# Varying a nanobody against archease

The target is the protein archease from an Acidobacteriota bacterium.

Target sequence: MPLRQEGARHPLGAGAVTKEPNTCSPSPAHPLLPKPRLVRYDERLSGGSGVAGETERQFRVLEHTADIGFEAFGGSPKEVFANAARALEDLMVPLETIEPRESATILAEGRDRESLLVNWLNELLYRFDTEGRLFREFKVTALGERPDCGGCSLEVLARGETFDPLRHPLKVQVKAITYHQILFEKTLEGWHARVYVDI

Starting nanobody, numbered sequentially along the chain: EVKLVESGGGLVQPGGSLRLSCAASGSLSLLDRVGWYRQTPGKQRDLVADILTLGHASYGDSVKGRFTISRDNTKNTVYLQMNSLKPEDTAVYYCYGNDDNLVYYWGQGTQVTVSS

Predicted starting complex, target first:
């Protein structure tokens, strides 16, 4: 995980202070999990039933480790948090079917950017699971970090509506946002996140 | 670019009050989190209080209930109202914040001394 080197320096009792690099390490290493195999789902469960029936096999062992995930990009960290939210909503229902009718202010906290991202997305899931809330528009009003690994916070003004099965076709039932291969990093010309979900 | 300038420090007796101000030379609305740390010589800096764009505030445990942070974007100023001051509150108080690219800004500090 890239750490920014553009912090103001904080002198002890001396001089002007303008910027100090953020020296906080990434969150404690997530347990080293075996990489799930990225299974392209191009095998038929019944031996090609969609193209040609396969009746000669008695059984077939299937790889059942396919994960669903997404990447989000932005020119700023705020844009990545917003685009990750859009990606999650679009996994659940087609994003364009959600109307931005009602507003909510949503807060999330984390010990680092990656845990903040997970907690942010789990909050959206929680609101869907408990209140049927879907969101279309996201304005990140604050992405606040504290020096010295003091934690970070996200403040988002979101607009959406309550789920309506006549207007919002469900796509994927997401159970949880995982830490599996979680990533939030600055790249050469922007910012990038990777998220896998549990279904 | 944002520059942060603290004011309002000084000498005060125990039990007294001070109000610190942190003026931003650019727009305060460019800072997502803004607040105060304090430091005594030879010790690590401690969070005093900070506040997000829409006014959600956090406080260090030692100042909860005695200090209040507020943010006025139209005046480009963050305030720290410090009540019931104790000798342990003696420190240099630094304004700080981060922008939307996670760049940190620090002021030069203002001394607060709580003593008889």
């Amino acid at each position: 995980m890239p750490l920014r080197q553009e912090g103001a320096r904080h002198p002890l009792g001396a001089g002007a202070v303008t910027k100090e690099p953020n020296t906080c390490s990434p969150s404690p290493a997530h347990p080293l999990l075996p990489k799930p195999r990225l299974v392209r789902y191009d095998e038929r469960l019944s031996g090609g039933s969609g193209v040609a029936g396969e009746t000669e096999r008695q059984f077939r062992v299937l790889e059942h480790t396919a994960d669903i995930g997404f990447e989000a990009f932005g020119g700023s960290p705020k844009e990545v948090f917003a685009n990750a939210a859009r990606a999650l909503e679009d996994l659940m229902v087609p994003l364009e079917t959600i109307e931005p009718r009602e507003s909510a202010t949503i807060l999330a906290e984390g010990r680092d950017r990656e845990s903040l991202l997970v907690n942010w997305l789990n909050e959206l899931l929680y609101r869907f699971d408990t209140e049927g809330r879907l969101f279309r528009e996201f304005k990140v009003t604050a992405l606040g970090e504290r020096p010295d690994c003091g934690g970070c916070s996200l403040e988002v003004l979101a607009r959406g509506e309550t789920f309506d099965p006549l207007r919002h076709p469900l796509k994927v039932q997401v159970k949880a946002i995982t830490y599996h291969q979680i990533l939030f990093e600055k790249t050469l010309e922007g910012w990038h996140a990777r998220v896998y979900v549990d279904i | 670019e944002v520059k942060l300038v603290e004011s309002g420090g000084g000498l005060v007796q125990p039990g007294g009050s001070l109000r610190l101000s942190c003026a931003a030379s650019g727009s305060l609305s460019l800072l997502d989190r803004v607040g105060w740390y304090r430091q005594t010589p030879g010790k690590q800096r401690d969070l005093v209080a900070d506040i997000l764009t829409l006014g959600h505030a956090s406080y260090g445990d030692s100042v909860k209930g005695r200090f209040t942070i507020s943010r006025d974007n139209t005046k480009n100023t963050v305030y720290l109202q410090m009540n019931s001051l104790k000798p342990e509150d003696t420190a240099v108080y630094y304004c700080y914040g981060n922008d939307d690219n996670l760049v940190y800004y620090w002021g030069q500090g203002t001394q607060v001394t709580v003593s008889s």

All structures here are modeled, and every binding outcome is a prediction rather than a measurement.

## 1. V103→T

The binder's V103, in CDR3, makes no steady contact with the target. V103→T is predicted to neither help nor hurt binding. Threonine finds no lasting partner either, which probably explains the indifference. The starting design remains the current lead.

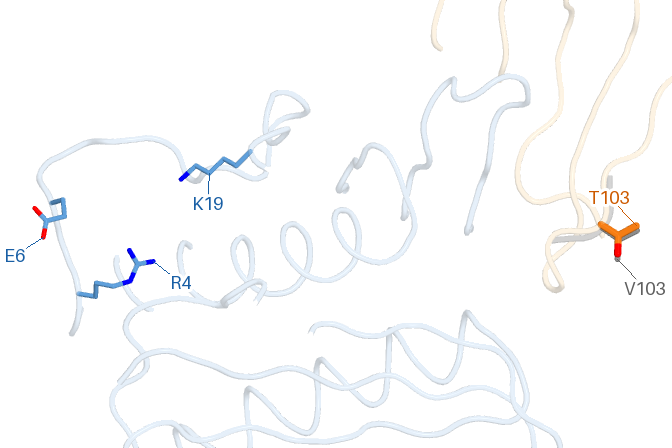
V103→T near target R4, E6 and K19, with the old side chain gray, the new one orange and target residues blue. Dashes in these pictures mark polar contacts in a single prediction; the text follows the consensus of the predictions, so the two can differ.

## 2. L54→N

In CDR2, L54 rests against target strand residues T141 and E155, and its backbone hydrogen-bonds to E155. In simulations, the L54→N variant is predicted to bind far less favorably than the current lead and is dropped. Asparagine still touches and hydrogen-bonds to E155, but it leaves T141, and the binder shifts. A polar amide seems a poor substitute for leucine's nonpolar surface here.

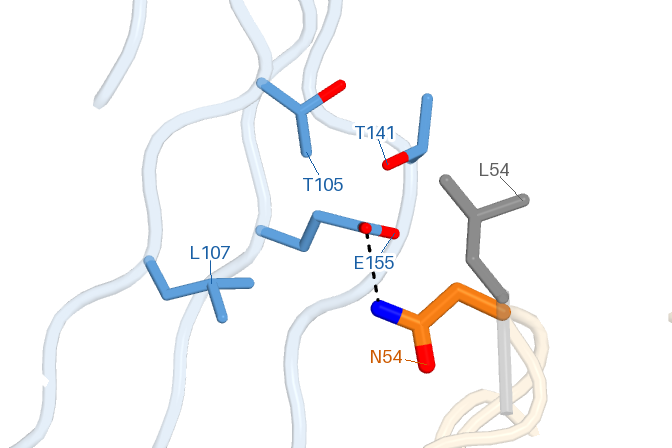
L54→N with target T105, L107, T141 and E155.

## 3. L52→M and L102→Y

L52 in CDR2 touches target A142 and E155, while L102 in CDR3 nestles among target P77, R113, L143 and E145. The pair's expected effect on affinity is detrimental, so neither mutation is kept.

Both replacements retain those partners, and tyrosine also reaches target W191. However, the binder moves, and its N98 loses a hydrogen bond to the backbone of target E145. The ring may be too bulky, though methionine could also be responsible.

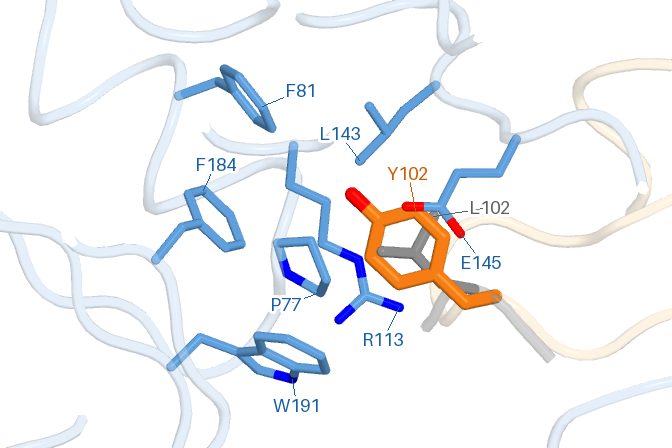
L102→Y among target P77, R113, L143, E145 and W191.

## 4. D32→S

D32 in CDR1 forms a salt bridge with K78 on a target helix, touches target A142 and L143, and hydrogen-bonds to the L143 backbone. Benchmarked against the current lead, D32→S ranks lower for predicted binding and is set aside. Serine preserves everything except the salt bridge. The binder's D100 now pairs with K78, but apparently does not make up for the missing charge.

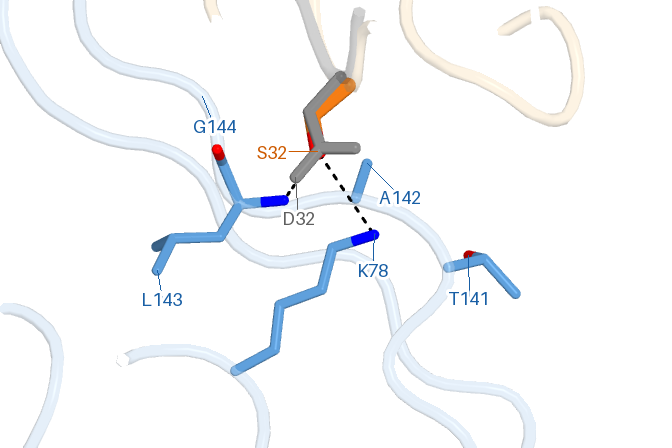
D32→S with target K78, A142 and L143.

## 5. S58→W

The small CDR2 residue S58 hydrogen-bonds to target R146. S58→W is predicted to help binding, and this variant becomes the current lead. Tryptophan gives up that bond but spreads across target L107, E109, R146 and S153. Its broad ring likely covers strand surface that serine leaves exposed.

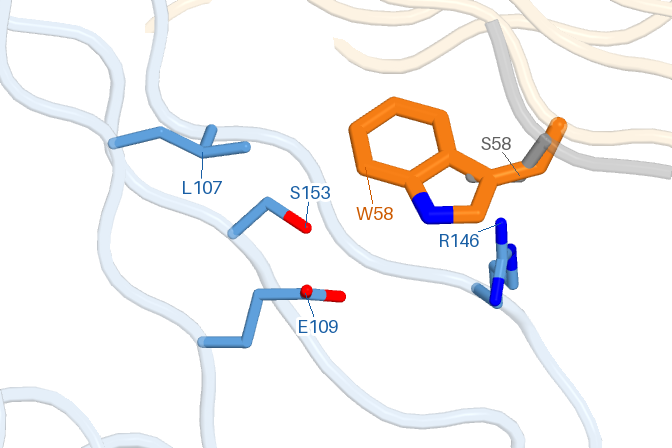
S58→W with target L107, E109, R146 and S153.

## 6. R33→H

R33 in CDR1 hydrogen-bonds to target S153 and lies against target G144 and R146, placing like charges close together. In the modeled complex, the R33→H variant is predicted to bind more favorably than the current lead and takes its place.

The binder resettles with histidine against target G144 and E145. Because histidine is mostly neutral, it probably relieves repulsion from R146, outweighing the hydrogen bonds lost here and at the binder's D32.

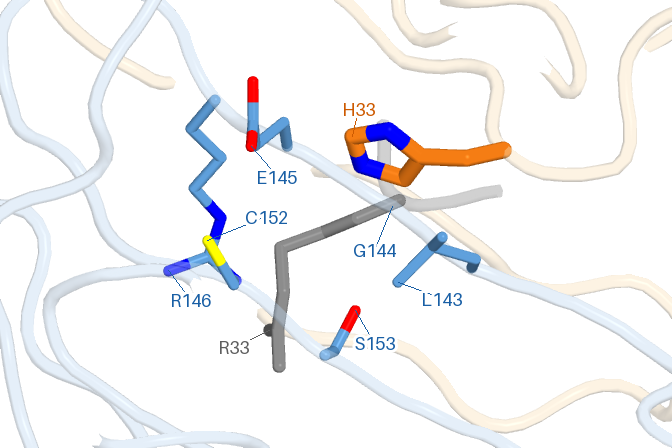
R33→H with target G144, E145, R146 and S153.

## 7. W58→T and Y104→V

In the current lead, W58 covers its strand patch and hydrogen-bonds to target E109, while Y104 in CDR3 leans on target E145. The predicted effect of the two mutations together on affinity is detrimental, and the lead is unchanged.

Threonine touches and hydrogen-bonds to target R146 alone, and valine only grazes its neighbors. The binder shifts, pulling its H56 off target E155. Losing tryptophan's coverage is a plausible cause, but valine's share cannot be separated.

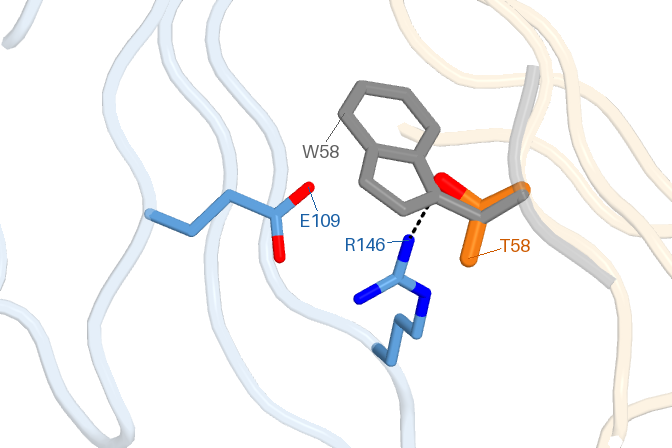
W58→T near target E109 and R146, with the old binder laid onto the new pose.

## 8. L54→E

The binder's L54 still spans target T141 and E155. Against the current lead, L54→E ranks far lower for predicted binding and is discarded. Glutamate touches only E155, an acid beside an acid, and the binder's H56 loses its hydrogen bond to that residue. Repulsion may contribute, but neutral asparagine also fares badly, so the shared problem is probably the loss of nonpolar contact with T141.

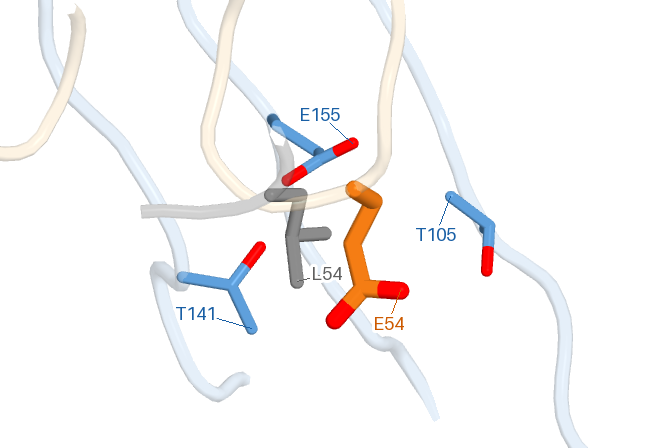
L54→E with target T105, T141 and E155.

## 9. T53→A

T53 in CDR2 touches target T141 and hydrogen-bonds to its backbone. T53→A is expected to leave binding about the same, so threonine stays. Alanine cannot make that side-chain bond, but it remains against T141, and its own backbone bonds to target E155. The hydroxyl appears dispensable.

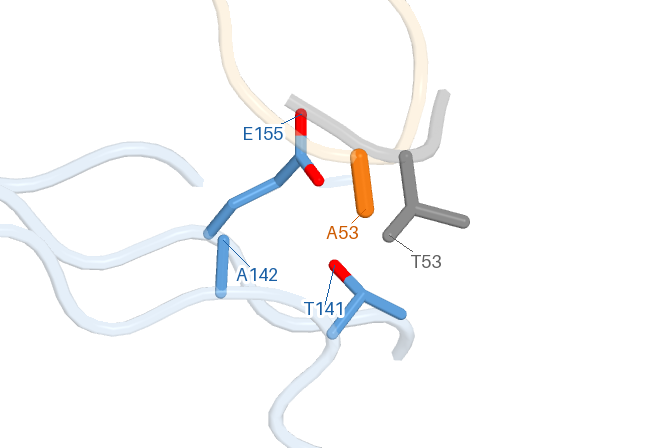
T53→A with target T141, A142 and E155.

## 10. Y96→F and Y104→I

At either end of CDR3, Y96 touches P147 in a target loop and Y104 touches target E145. In simulations, the double variant is predicted to bind more favorably than the current lead, and both mutations are carried forward.

Phenylalanine meets target R146 as well as P147, and isoleucine moves onto P147. As the binder adjusts, its H33 and framework Y37 gain hydrogen bonds to the backbones of target E145 and P147, respectively. Nonpolar side chains plausibly suit the proline ring, though neither mutation can be credited alone.

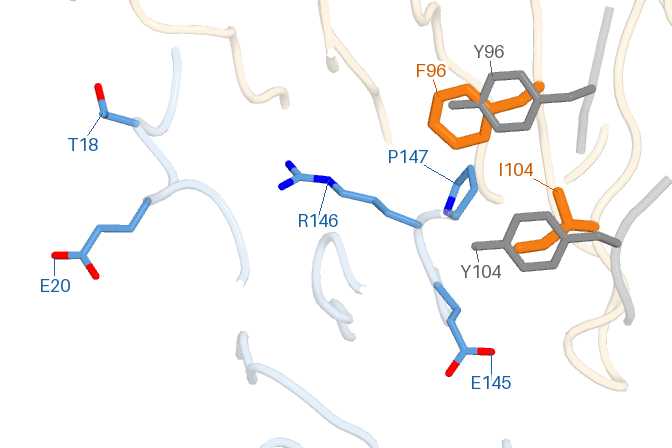
Y96→F and Y104→I with target E145, R146 and P147.

## 11. T53→V

The binder's T53 now has hydrogen bonds to both target T141 and E155. No real effect on affinity is expected from T53→V, and the current lead stands. Valine, similar in shape, loses both bonds but stays against T141, again suggesting that this position needs no hydroxyl.

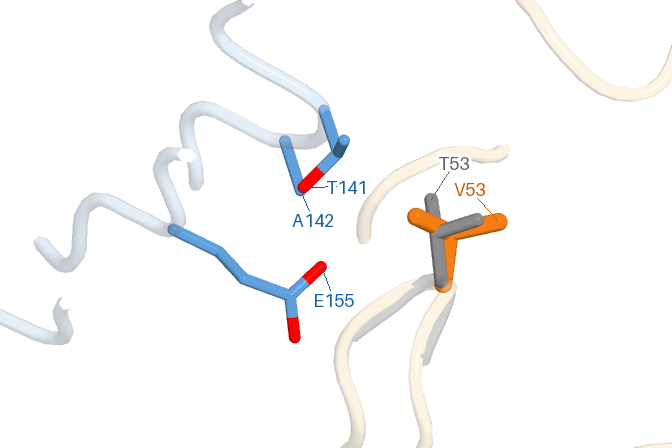
T53→V near target T141, A142 and E155, with the old binder laid onto the new pose.

## 12. Y59→W

Y59 in CDR2 has no lasting target partner. The Y59→W variant ranks about level with the current lead for predicted binding and is not adopted. Tryptophan merely brushes target P2, so the added bulk probably has little to cover.

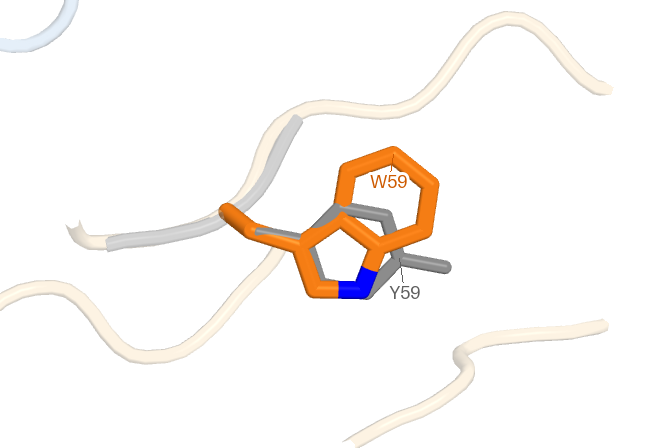
Y59→W, with the old binder laid onto the new pose and no target residue close enough to draw.

## 13. L102→V

The binder's L102 sits between target helix residues P77 and R113 and strand residues L143 and E145. L102→V is predicted to hurt binding severely, so leucine stays.

Valine reaches only E145, and in the shifted complex the binder's W58 leaves target E109. One carbon shorter and branched nearer the backbone, valine apparently cannot fill this recess. Alongside the earlier tyrosine variant, this suggests a close fit around leucine.

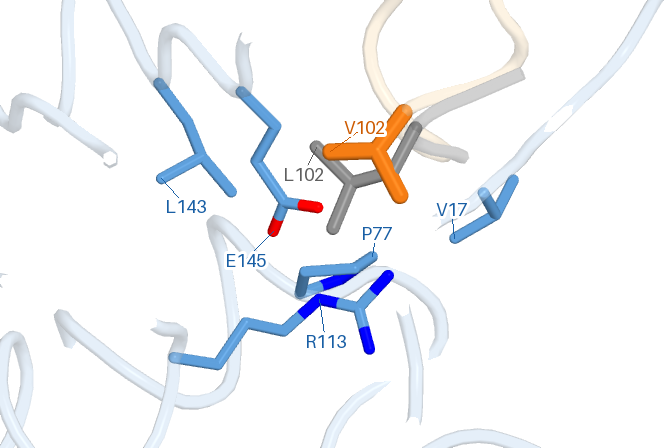
L102→V near target P77, R113, L143 and E145, with the old binder laid onto the new pose.

## 14. T53→L and D100→Y

The binder's T53 bonds to target T141 and E155, and D100 in CDR3 makes a salt bridge with target K78. In the modeled complex, this variant is expected to bind less favorably than the current lead and goes no further.

Leucine only skims target T141 and A142, while tyrosine trades K78 for target S76. Since position 53 tolerates alanine and valine, the lost salt bridge is the likelier cause, although neither mutation is tested alone.

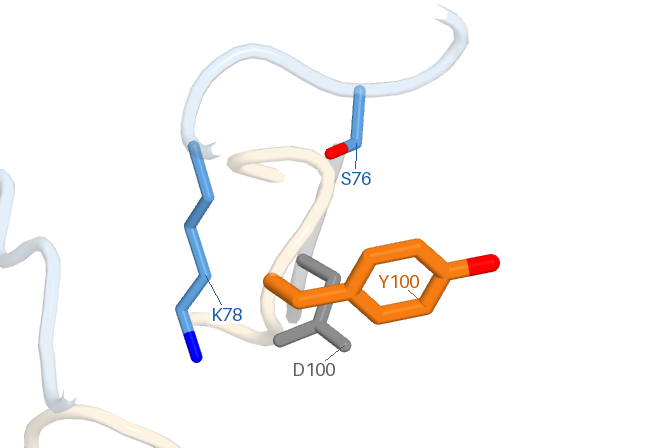
D100→Y near target S76 and K78, with the old binder laid onto the new pose.

## 15. T53→F and Y59→V

In CDR2, T53 contacts target T141 and E155, whereas Y59 holds nothing steadily. Essentially no effect on affinity is expected from this pair, and the current lead is retained. Phenylalanine lies against T141 and keeps the backbone bond to E155, while valine finds no partner. Both positions seem permissive about size.

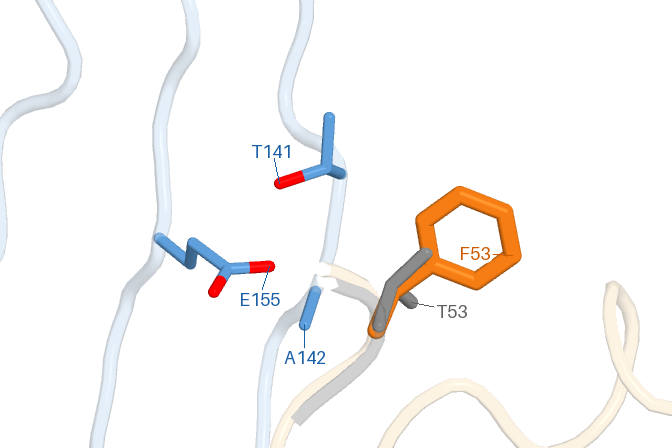
T53→F near target T141, A142 and E155, with the old binder laid onto the new pose.

## What the predictions favor

The best design is variant 10, which carries R33→H, S58→W, Y96→F and Y104→I. It is predicted to bind far better than the starting nanobody, with a confidently modeled interface.

Final sequence: EVKLVESGGGLVQPGGSLRLSCAASGSLSLLDHVGWYRQTPGKQRDLVADILTLGHAWYGDSVKGRFTISRDNTKNTVYLQMNSLKPEDTAVYYCFGNDDNLVIYWGQGTQVTVSS

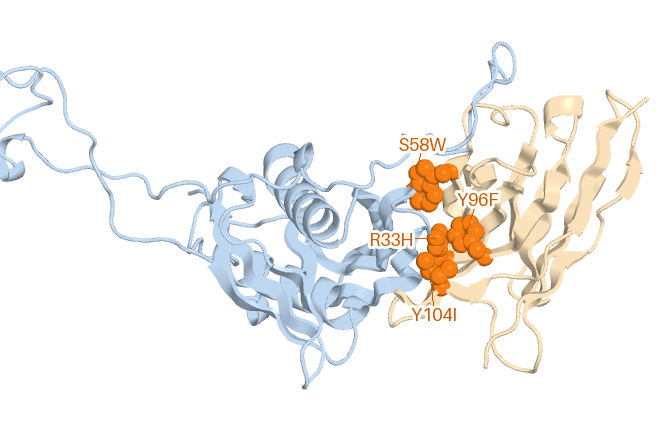
The final complex, with the target pale blue, the binder pale orange and side chains that differ from the start as orange spheres.

The interface centers on the target's strand from T141 to R146 and the loop that follows. The predictions favor leucine at binder position 54, against target T141, and at 102, between the target's helices and strand. They also favor tryptophan at 58, over target L107, E109 and S153, and, as a pair, nonpolar F96 and I104 against target P147.

Charges should complement the target. Acids at binder positions 32 and 100 meet target K78, and mostly neutral histidine suits 33, near target R146. The binder's D50 and R45 form salt bridges with target R146 and D148, though neither is varied here.

Binder positions 53, 59 and 103 appear to offer little gain. The models argue against polar residues at 54, a shorter side chain at 102, arginine at 33 and removing the acids that face target K78.